# Sequence changes at the interface between a nanobody and an Lrp/AsnC regulator

The target was an alphaproteobacterial transcriptional regulator of the Lrp/AsnC family. Its binding site lay where a helix met neighbouring strands, forming a hydrophobic patch with polar and charged borders.

Target sequence: MDNLDRKLLSALRHNARAALSDLAQELGVTRATVRNRIDRLEQAGEILGYSVVMKGDTATEPVRGLMMIGIEGRGTERIMRQLKGLNTVRSVYSTNGRWDVIAEIGTDSLEAFDEALTQIRRFDGVSTSETSLLLSAKK

The binder was a nanobody of 117 residues, with this starting sequence: QVQLQESGGGLVQPGGSLRLSCAASGSISSAGLVGWYRQAPGKQREPVAISDRGGYTAYAEPVKGRFTISRDNAQNKVYLQMNSLKPEDTAVYYCWLEGYGGSPDSWGQGTQVTVSS

Co-folded model of the target and the binder:
């Protein structure tokens, strides 16, 4: 990965919808060069994908927490999949030691937060949990 | 296995204040969350306020600015200060501890709060 690739990736991080002509002008190269570099970066797996950041994604949910989850038996991968299927779960991590999984939960209300905790505790194999609240994220 | 006992409920006029207290039979310092729930006649039990071990809190929208939860890990007590009470706050209030170490959640028996003129 050369300096042009790094500059291109930086520009795409700020605006993945930038026109090829605008990127080319910014980087001092041709549109064909930009297209070929993006294609190469995608094929090489340096660019894994693109996503849409919505208004709700950039705002801190009113109620947020980290749920440490203990799992009895061999269900860790299944429970991680179930967690990732919930709209209220932002991130899921497997861990080693006292806990098996950590889930970051964010909701618009305390009622929705309570519902999410209750739902997760009902997953087959969830034996223990401990939840900490998050006030704000520092970027 | 931790037993919870609420106190401080009663009849109060609109605009008044009450302080609910919850005494635990064992340590609450290991619980991640403690909280207060309420159940009005004909409705499901709903969360009112929760506090984590570090003292961070979250509140149901109808009570924000009026209710304050606190926890005293050293004395194994949880409190709910209720100010500017309204008739819609009338309910049975339950103390709650999040379960830990394989233990289920703990619930108190509830204390009645009635807000009426």
């Amino acid at each position: 990965m050369d300096n042009l690739d790094r500059k291109l990736l930086s520009a795409l991080r700020h605006n993945a919808r930038a026109a090829l002509s605008d990127l080319a002008q910014e980087l001092g190269v041709t549109r064909a060069t930009v297209r070929n570099r993006i294609d190469r970066l995608e094929q090489a797996g340096e660019i894994l994908g693109y996503s849409v950041v919505m208004k709700g994604d950039t705002a801190t949910e009113p109620v947020r927490g980290l749920m440490m989850i203990g799992i009895e038996g061999r269900g860790t991968e299944r429970i991680m999949r179930q967690l990732k299927g919930l709209n209220t779960v932002r991130s899921v991590y497997s861990t080693n030691g006292r806990w098996d999984v950590i889930a970051e939960i964010g909701t618009d209300s305390l009622e929705a937060f309570d519902e999410a905790l209750t739902q997760i505790r009902r997953f087959d194999g969830v034996s223990t949990s401990e939840t900490s609240l998050l006030l704000s994220a520092k970027k | 296995q931790v037993q919870l006992q609420e106190s401080g409920g009663g009849l109060v006029q609109p605009g008044g204040s009450l302080r609910l207290s919850c005494a635990a039979s064992g340590s609450i310092s290991s619980a991640g969350l403690v909280g207060w729930y309420r159940q009005a006649p004909g409705k499901q039990r709903e969360p009112v306020a929760i506090s984590d071990r570090g003292g961070y809190t979250a509140y149901a929208e109808p009570v924000k600015g009026r209710f304050t939860i606190s926890r005293d890990n050293a004395q194994n007590k949880v409190y709910l200060q209720m100010n500017s009470l309204k008739p819609e706050d009338t309910a049975v209030y339950y103390c709650w501890l999040e379960g830990y170490g394989g233990s289920p959640d703990s619930w108190g028996q509830g204390t009645q709060v009635t807000v009426s003129s």

Residues were numbered sequentially along each chain, without an antibody scheme. The target's helix presented Leu110, Phe113, Asp114 and Arg121, while the adjacent strand presented Glu130, Thr131 and Leu133. All structures and mutational effects were computed, and none was measured. Each variant was made from the best design available at that point, called the template.

## The CDR2 and CDR3 surfaces

The first variant had tryptophan in place of Asp52 and serine in place of Thr57, both in CDR2. Asp52 had rested against target Ser132 and Leu133 and hydrogen-bonded to the backbone of Leu133, a residue that Thr57 only grazed. After these mutations, predicted affinity was much lower, and the template was kept. No reliable binding arrangement emerged. Losing the backbone bond to a bulky ring was a plausible cause, although the two mutations were not separated.

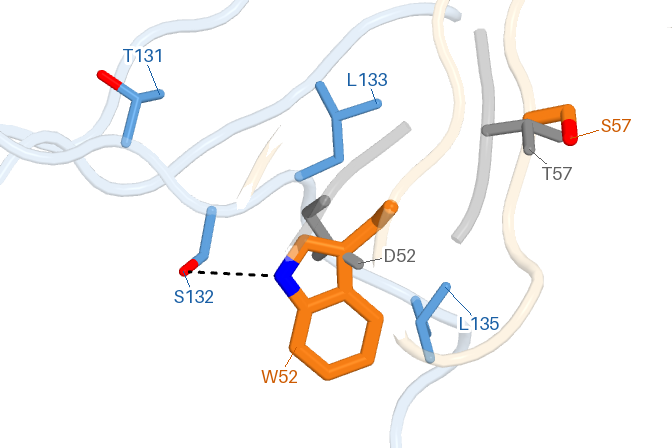
Tryptophan in place of Asp52 and serine in place of Thr57, with old side chains in gray, new ones in orange, and target Thr131, Ser132, Leu133 and Leu135 in blue. Each close-up shows one of several predicted models, with close polar atoms joined by dashes; some don't hold up in repeat predictions, and the text doesn't count them.

A variant with valine in place of Ala58 in CDR2 and proline in place of Tyr100 in CDR3 was built from the same template. Ala58 had contacted target Val63, and Tyr100 had brushed target Ser129. It was predicted to be the weaker binder and was set aside. Valine additionally reached target Leu110 and Leu133, while proline made no steady contact. Crowding by valine or a loop constrained by proline may have outweighed the added packing.

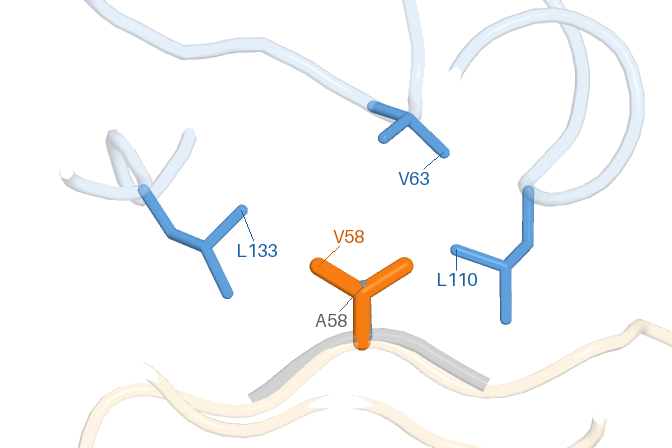
Valine in place of Ala58, beside target Val63, Leu110 and Leu133.

Next came methionine in place of Arg53 in CDR2 and glutamine in place of Asp105 in CDR3. The old residues had formed salt bridges with target Glu130 and Arg121, respectively. In comparison to the template, this variant showed a gain in predicted affinity, and it became the new template. Methionine only skimmed Glu130, glutamine lay against Arg121, and binder Glu98 gained packing and a hydrogen bond with target Ser129. The original salt bridges may have repaid little of the cost of stripping water from their charges.

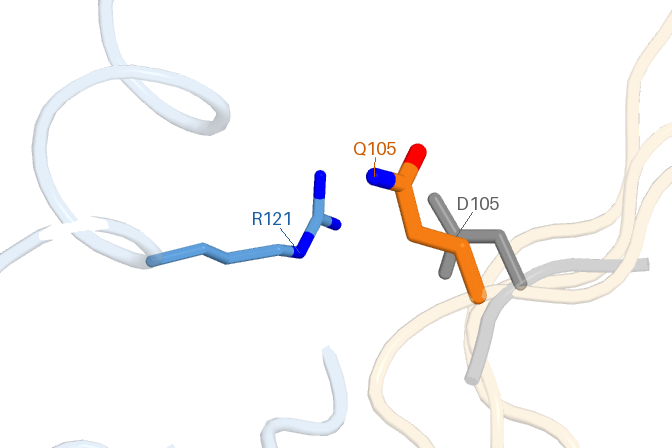
Glutamine in place of Asp105, beside target Arg121.

The following variant had tryptophan in place of Tyr59 in CDR2 and leucine in place of Pro104 in CDR3. Tyr59 had scarcely reached target Leu110, and Pro104 had contacted target Arg121. After these mutations, predicted affinity was higher, and both were carried forward. Tryptophan remained peripheral, but leucine extended across target Arg121, Val126, Ser127 and Thr128. Binder Met53 also settled against target Glu130, while binder Glu98 lost its salt bridge to Arg121. The wider packing of leucine was the likeliest explanation, though it was not tested alone.

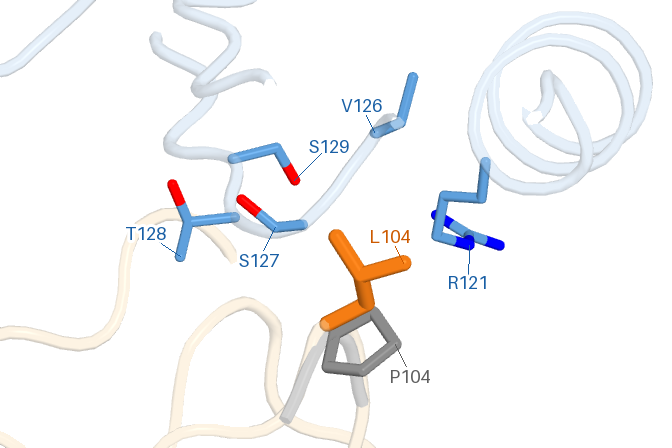
Leucine in place of Pro104, beside target Arg121, Val126, Ser127 and Thr128.

## Along the target's strand

Alanine was then put in place of both Leu33 in CDR1 and Tyr56 in CDR2. Leu33 had contacted target Thr131 and Leu133, and Tyr56 had covered target Leu133 and Leu135. Built from the updated template, this variant was predicted to be much the weaker binder and was discarded. It could not be placed confidently on the target, perhaps because both truncations removed hydrophobic surface around Leu133.

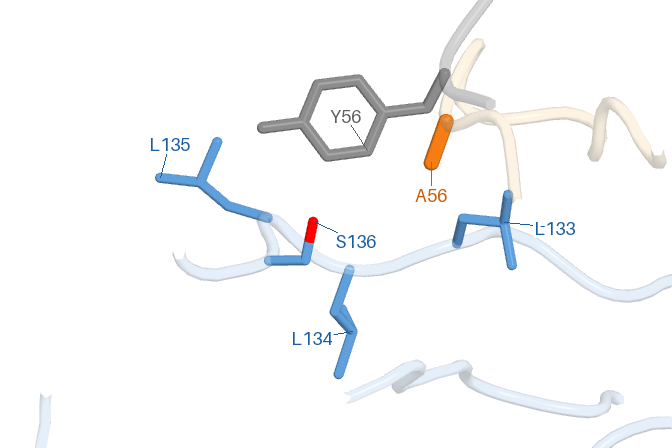
Alanine in place of Tyr56, overlaid on the template's pose, with target Leu133 through Ser136.

Another variant had isoleucine in place of Leu33 and aspartate in place of Glu98 in CDR3. Both old residues had touched target Thr131. Glu98 had also lain along target Ser129 and Glu130, hydrogen-bonding to Ser129 and to the side chain and backbone of Thr131. In comparison to the template, the variant showed a large loss of predicted affinity and was dropped. Its pose was uncertain. Aspartate kept the charge but may have been too short for those bonds, and the different branching of isoleucine may have disturbed packing.

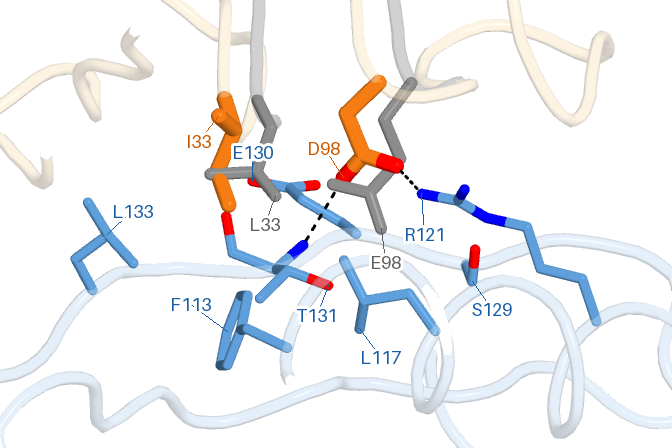
Aspartate in place of Glu98 and isoleucine in place of Leu33, near target Phe113, Ser129, Thr131 and Leu133.

Threonine in place of Ser30 in CDR1 was paired with glutamate in place of Leu104. Ser30 had grazed target Glu130, whereas Leu104 had covered target Arg121 and Val126 through Thr128. After these mutations, computed affinity was much lower, so the template stood. Threonine remained marginal, glutamate made no steady contact, and binder Met53 lost its packing against Glu130. The salt bridge between binder Glu98 and Arg121 returned. Despite the nearby arginine, this patch appeared to prefer a nonpolar partner to an acid.

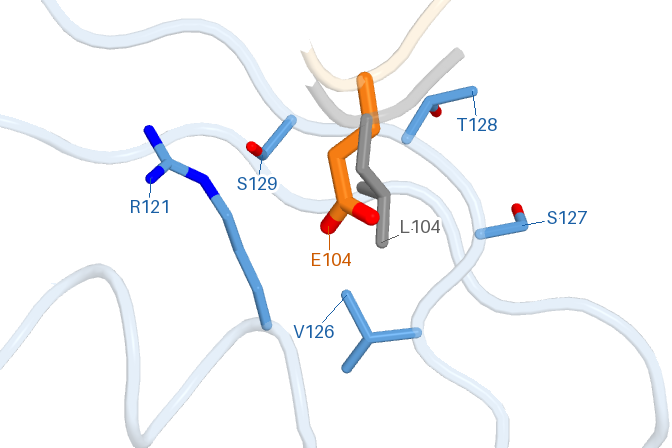
Glutamate in place of Leu104, with target Arg121 and Val126 through Ser129.

## The hydrophobic patch and its polar borders

A variant with isoleucine in place of Leu33 and phenylalanine in place of Ile50 in CDR2 was built next. Leu33 had touched target Thr131 and Leu133, and Ile50 had met target Leu110, Phe113 and Leu133. It was predicted to be the weaker binder and was not retained. Both new residues lost Leu133 while keeping their other partners, suggesting that shape mattered here as well as hydrophobicity.

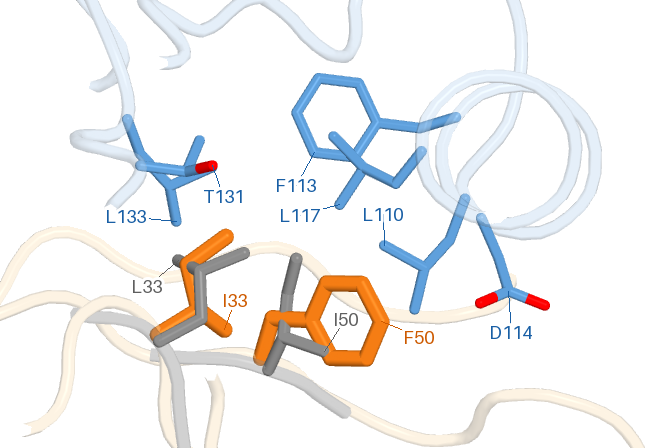
Phenylalanine in place of Ile50 and isoleucine in place of Leu33, near target Leu110, Phe113, Thr131 and Leu133.

Phenylalanine in place of Tyr56 was combined with tyrosine in place of Gly99 in CDR3. Tyr56 had rested on target Leu133 and Leu135, and Gly99 had just reached target Ser129. Relative to the template, this variant showed a large loss of predicted affinity and was rejected. No dependable pose was obtained. A ring replacing glycine may have crowded or reshaped the loop, although the missing hydroxyl at position 56 could also have mattered.

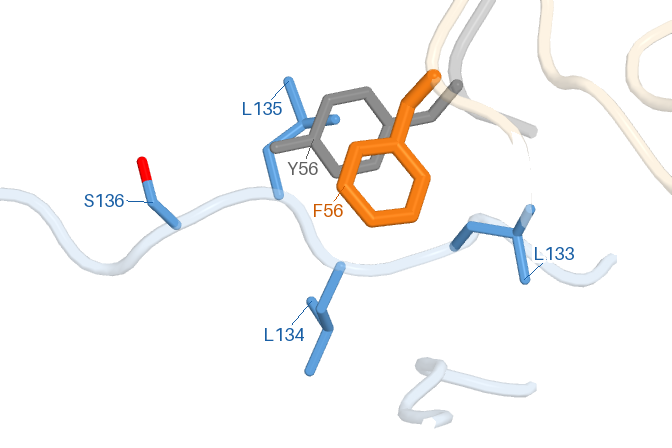
Phenylalanine in place of Tyr56, beside target Leu133 through Ser136.

Within CDR3, aspartate in place of Glu98 was tried with serine in place of Gln105. Glu98 had hydrogen-bonded to target Ser129 and Thr131, and Gln105, in this template, to target Arg121. After both were shortened, predicted affinity was far lower, and neither mutation was kept. The complex was too uncertain to interpret, but insufficient reach would fit both variants carrying aspartate at position 98.

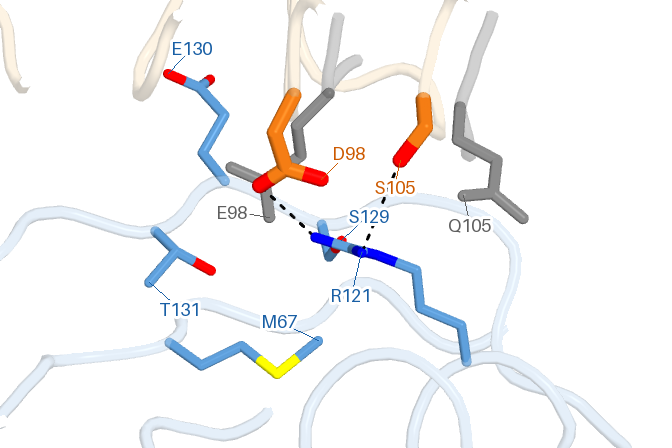
Aspartate in place of Glu98 and serine in place of Gln105, near target Arg121, Ser129 and Thr131.

The next variant carried tryptophan in place of Leu33, which had contacted target Thr131 and Leu133, and lysine in place of Met53, which had leaned on target Glu130. It was modelled as by far the weaker binder, leaving the template unchanged. Tryptophan added target Phe113 and Leu117 and a hydrogen bond to the Thr131 backbone. Salt bridges formed between lysine and Glu130 and between binder Glu98 and target Arg121. However, binder Ile50 lost target Phe113, and binder Ala58 lost target Val63, suggesting that the large ring displaced neighbouring packing.

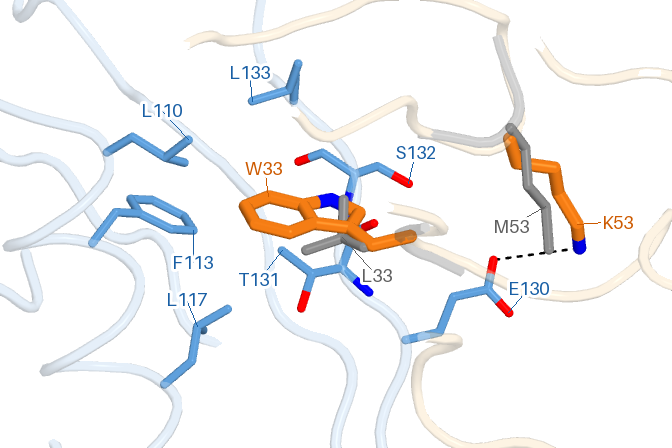
Tryptophan in place of Leu33 and lysine in place of Met53, near target Phe113, Leu117, Glu130 and Thr131.

Tryptophan in place of Glu98 was then joined by isoleucine in place of Gly99. Glu98 had run along target Ser129 through Thr131, with Gly99 lightly touching Ser129. In comparison to the template, the variant showed a large drop in expected affinity and was abandoned. Its placement was unresolved. Two bulky hydrophobic residues probably suited this polar stretch poorly.

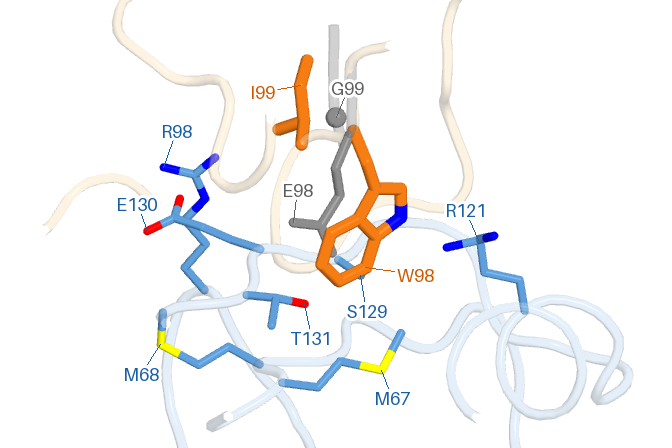
Tryptophan in place of Glu98 and isoleucine in place of Gly99, overlaid on the template's pose, with target Met67, Arg121 and Ser129 through Thr131.

Asparagine in place of Gly99 accompanied lysine in place of Gln105. Glycine had brushed target Ser129, and glutamine had hydrogen-bonded to target Arg121. After these mutations, predicted affinity was much lower, and the template was retained. Asparagine only grazed target Thr128 and Ser129. Lysine formed a salt bridge with target Asp114 but sat near the positive Arg121, which again paired with binder Glu98. Charge repulsion, lost glycine flexibility or both may have been responsible.

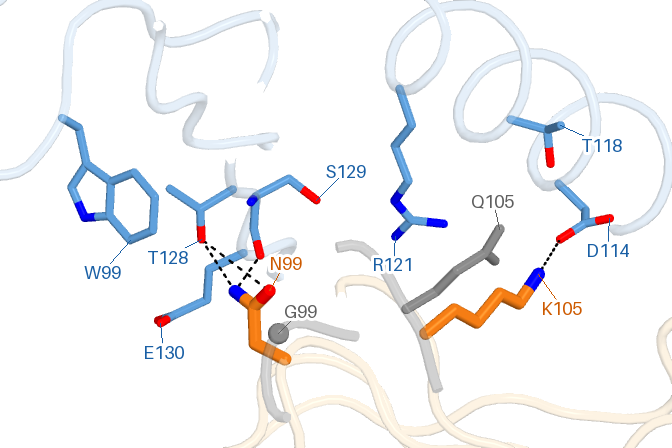
Lysine in place of Gln105 and asparagine in place of Gly99, near target Asp114, Arg121, Thr128 and Ser129.

## Around target Thr131 and Leu133

A CDR2 variant was built with methionine in place of Asp52 and isoleucine in place of Trp59. Asp52 had contacted target Ser132 and bonded to the Leu133 backbone, while Trp59 had hardly touched target Leu110. It was predicted to be a much weaker binder and was set aside. No trustworthy pose resulted, as with tryptophan at position 52. Both results suggested a need for a small polar residue there, though each involved a second mutation.

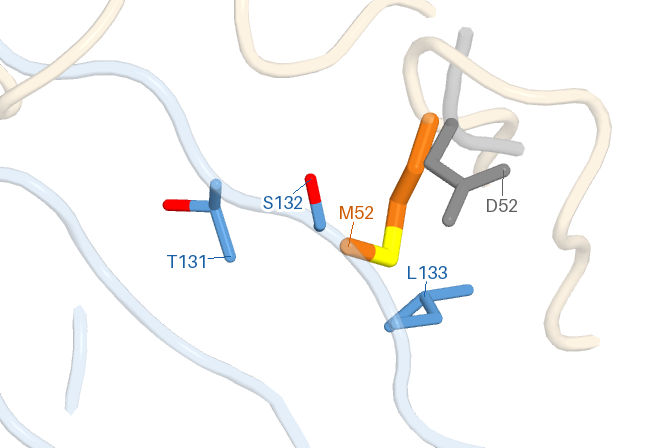
Methionine in place of Asp52, overlaid on the template's pose, with target Thr131, Ser132 and Leu133.

Phenylalanine was put in place of both Leu33 and Tyr56, which together had contacted target Thr131, Leu133 and Leu135. Compared with the template, this variant showed a large loss of computed affinity and was dropped. Phe56 kept the tyrosine's partners, and Phe33 added target Phe113, Leu117 and Ser132. Binder Met53 lost its packing against target Glu130, while binder Glu98 regained its salt bridge to target Arg121. As with tryptophan, a ring at position 33 may have shifted the surrounding fit, but the contacts did not explain so large a loss.

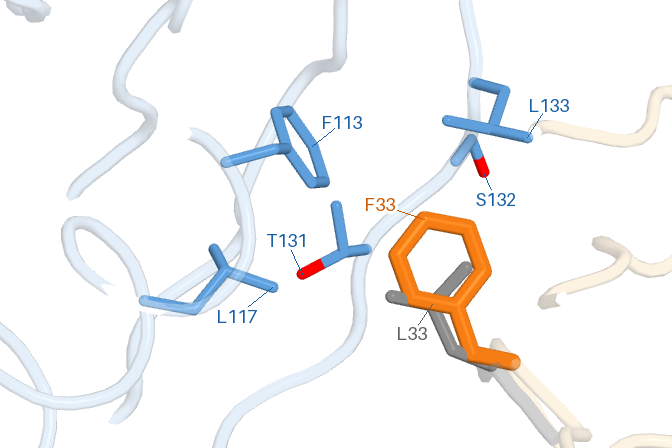
Phenylalanine in place of Leu33, beside target Phe113, Leu117 and Thr131 through Leu133.

Arginine in place of Leu33 was paired with glutamine in place of Glu98. Leu33 had lain against target Thr131 and Leu133, and Glu98 had bonded to target Ser129 and Thr131. After these mutations, predicted affinity was far lower, and the template remained. The binding geometry was uncertain. A charge beside the hydrophobic patch was probably costly, and the amide may have altered the hydrogen bonding.

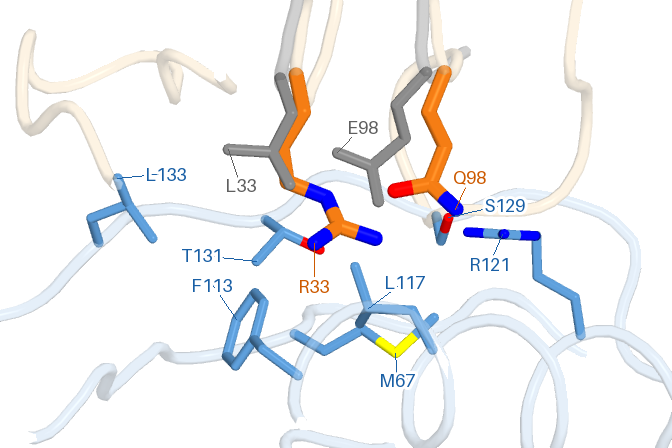
Glutamine in place of Glu98 and arginine in place of Leu33, overlaid on the template's pose, with target Phe113, Leu117, Ser129, Thr131 and Leu133.

## The whole interface

The best design carried methionine in place of Arg53, tryptophan in place of Tyr59, leucine in place of Pro104 and glutamine in place of Asp105. Its interface was modelled with confidence, and its predicted affinity was far above that of the starting nanobody.

Final sequence: QVQLQESGGGLVQPGGSLRLSCAASGSISSAGLVGWYRQAPGKQREPVAISDMGGYTAWAEPVKGRFTISRDNAQNKVYLQMNSLKPEDTAVYYCWLEGYGGSLQSWGQGTQVTVSS

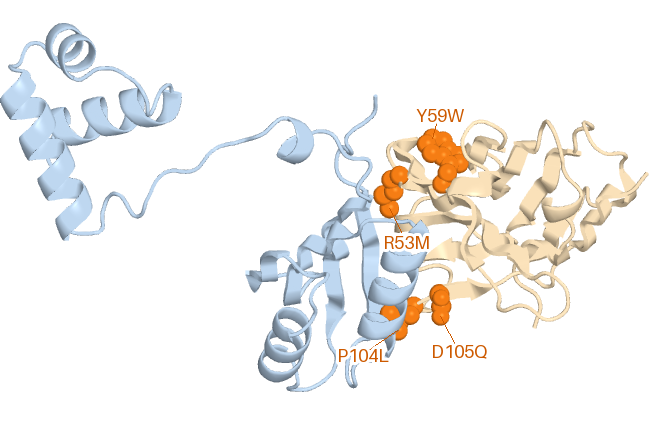
The final complex, with the target in pale blue, the binder in pale orange and side chains differing from the start as orange spheres.

The predictions favored moderately sized aliphatic residues, Leu33 and Ile50, over the patch around target Leu133, with Tyr56 extending the cover to target Leu135. Along the strand they favored Asp52 and Glu98, whose lengths allowed hydrogen bonds to the target's backbone, and glycine at binder position 99. Near target Arg121 they favored nonpolar Leu104 and neutral, polar Gln105, and beside target Glu130, uncharged Met53. Binder framework residues Tyr37 and Pro47 contacted the helix but were never varied, and Trp59 had no evident contact role.

Because mutations came in pairs, these individual preferences remained inferences. The predictions disfavored variants that reshaped Leu33, enlarged Ile50, Asp52 or Gly99, replaced Glu98, or placed a charge at binder position 104 or 105. Overall, they favored close packing and hydrogen bonds to the strand over extra salt bridges or bulk at the centre of the site.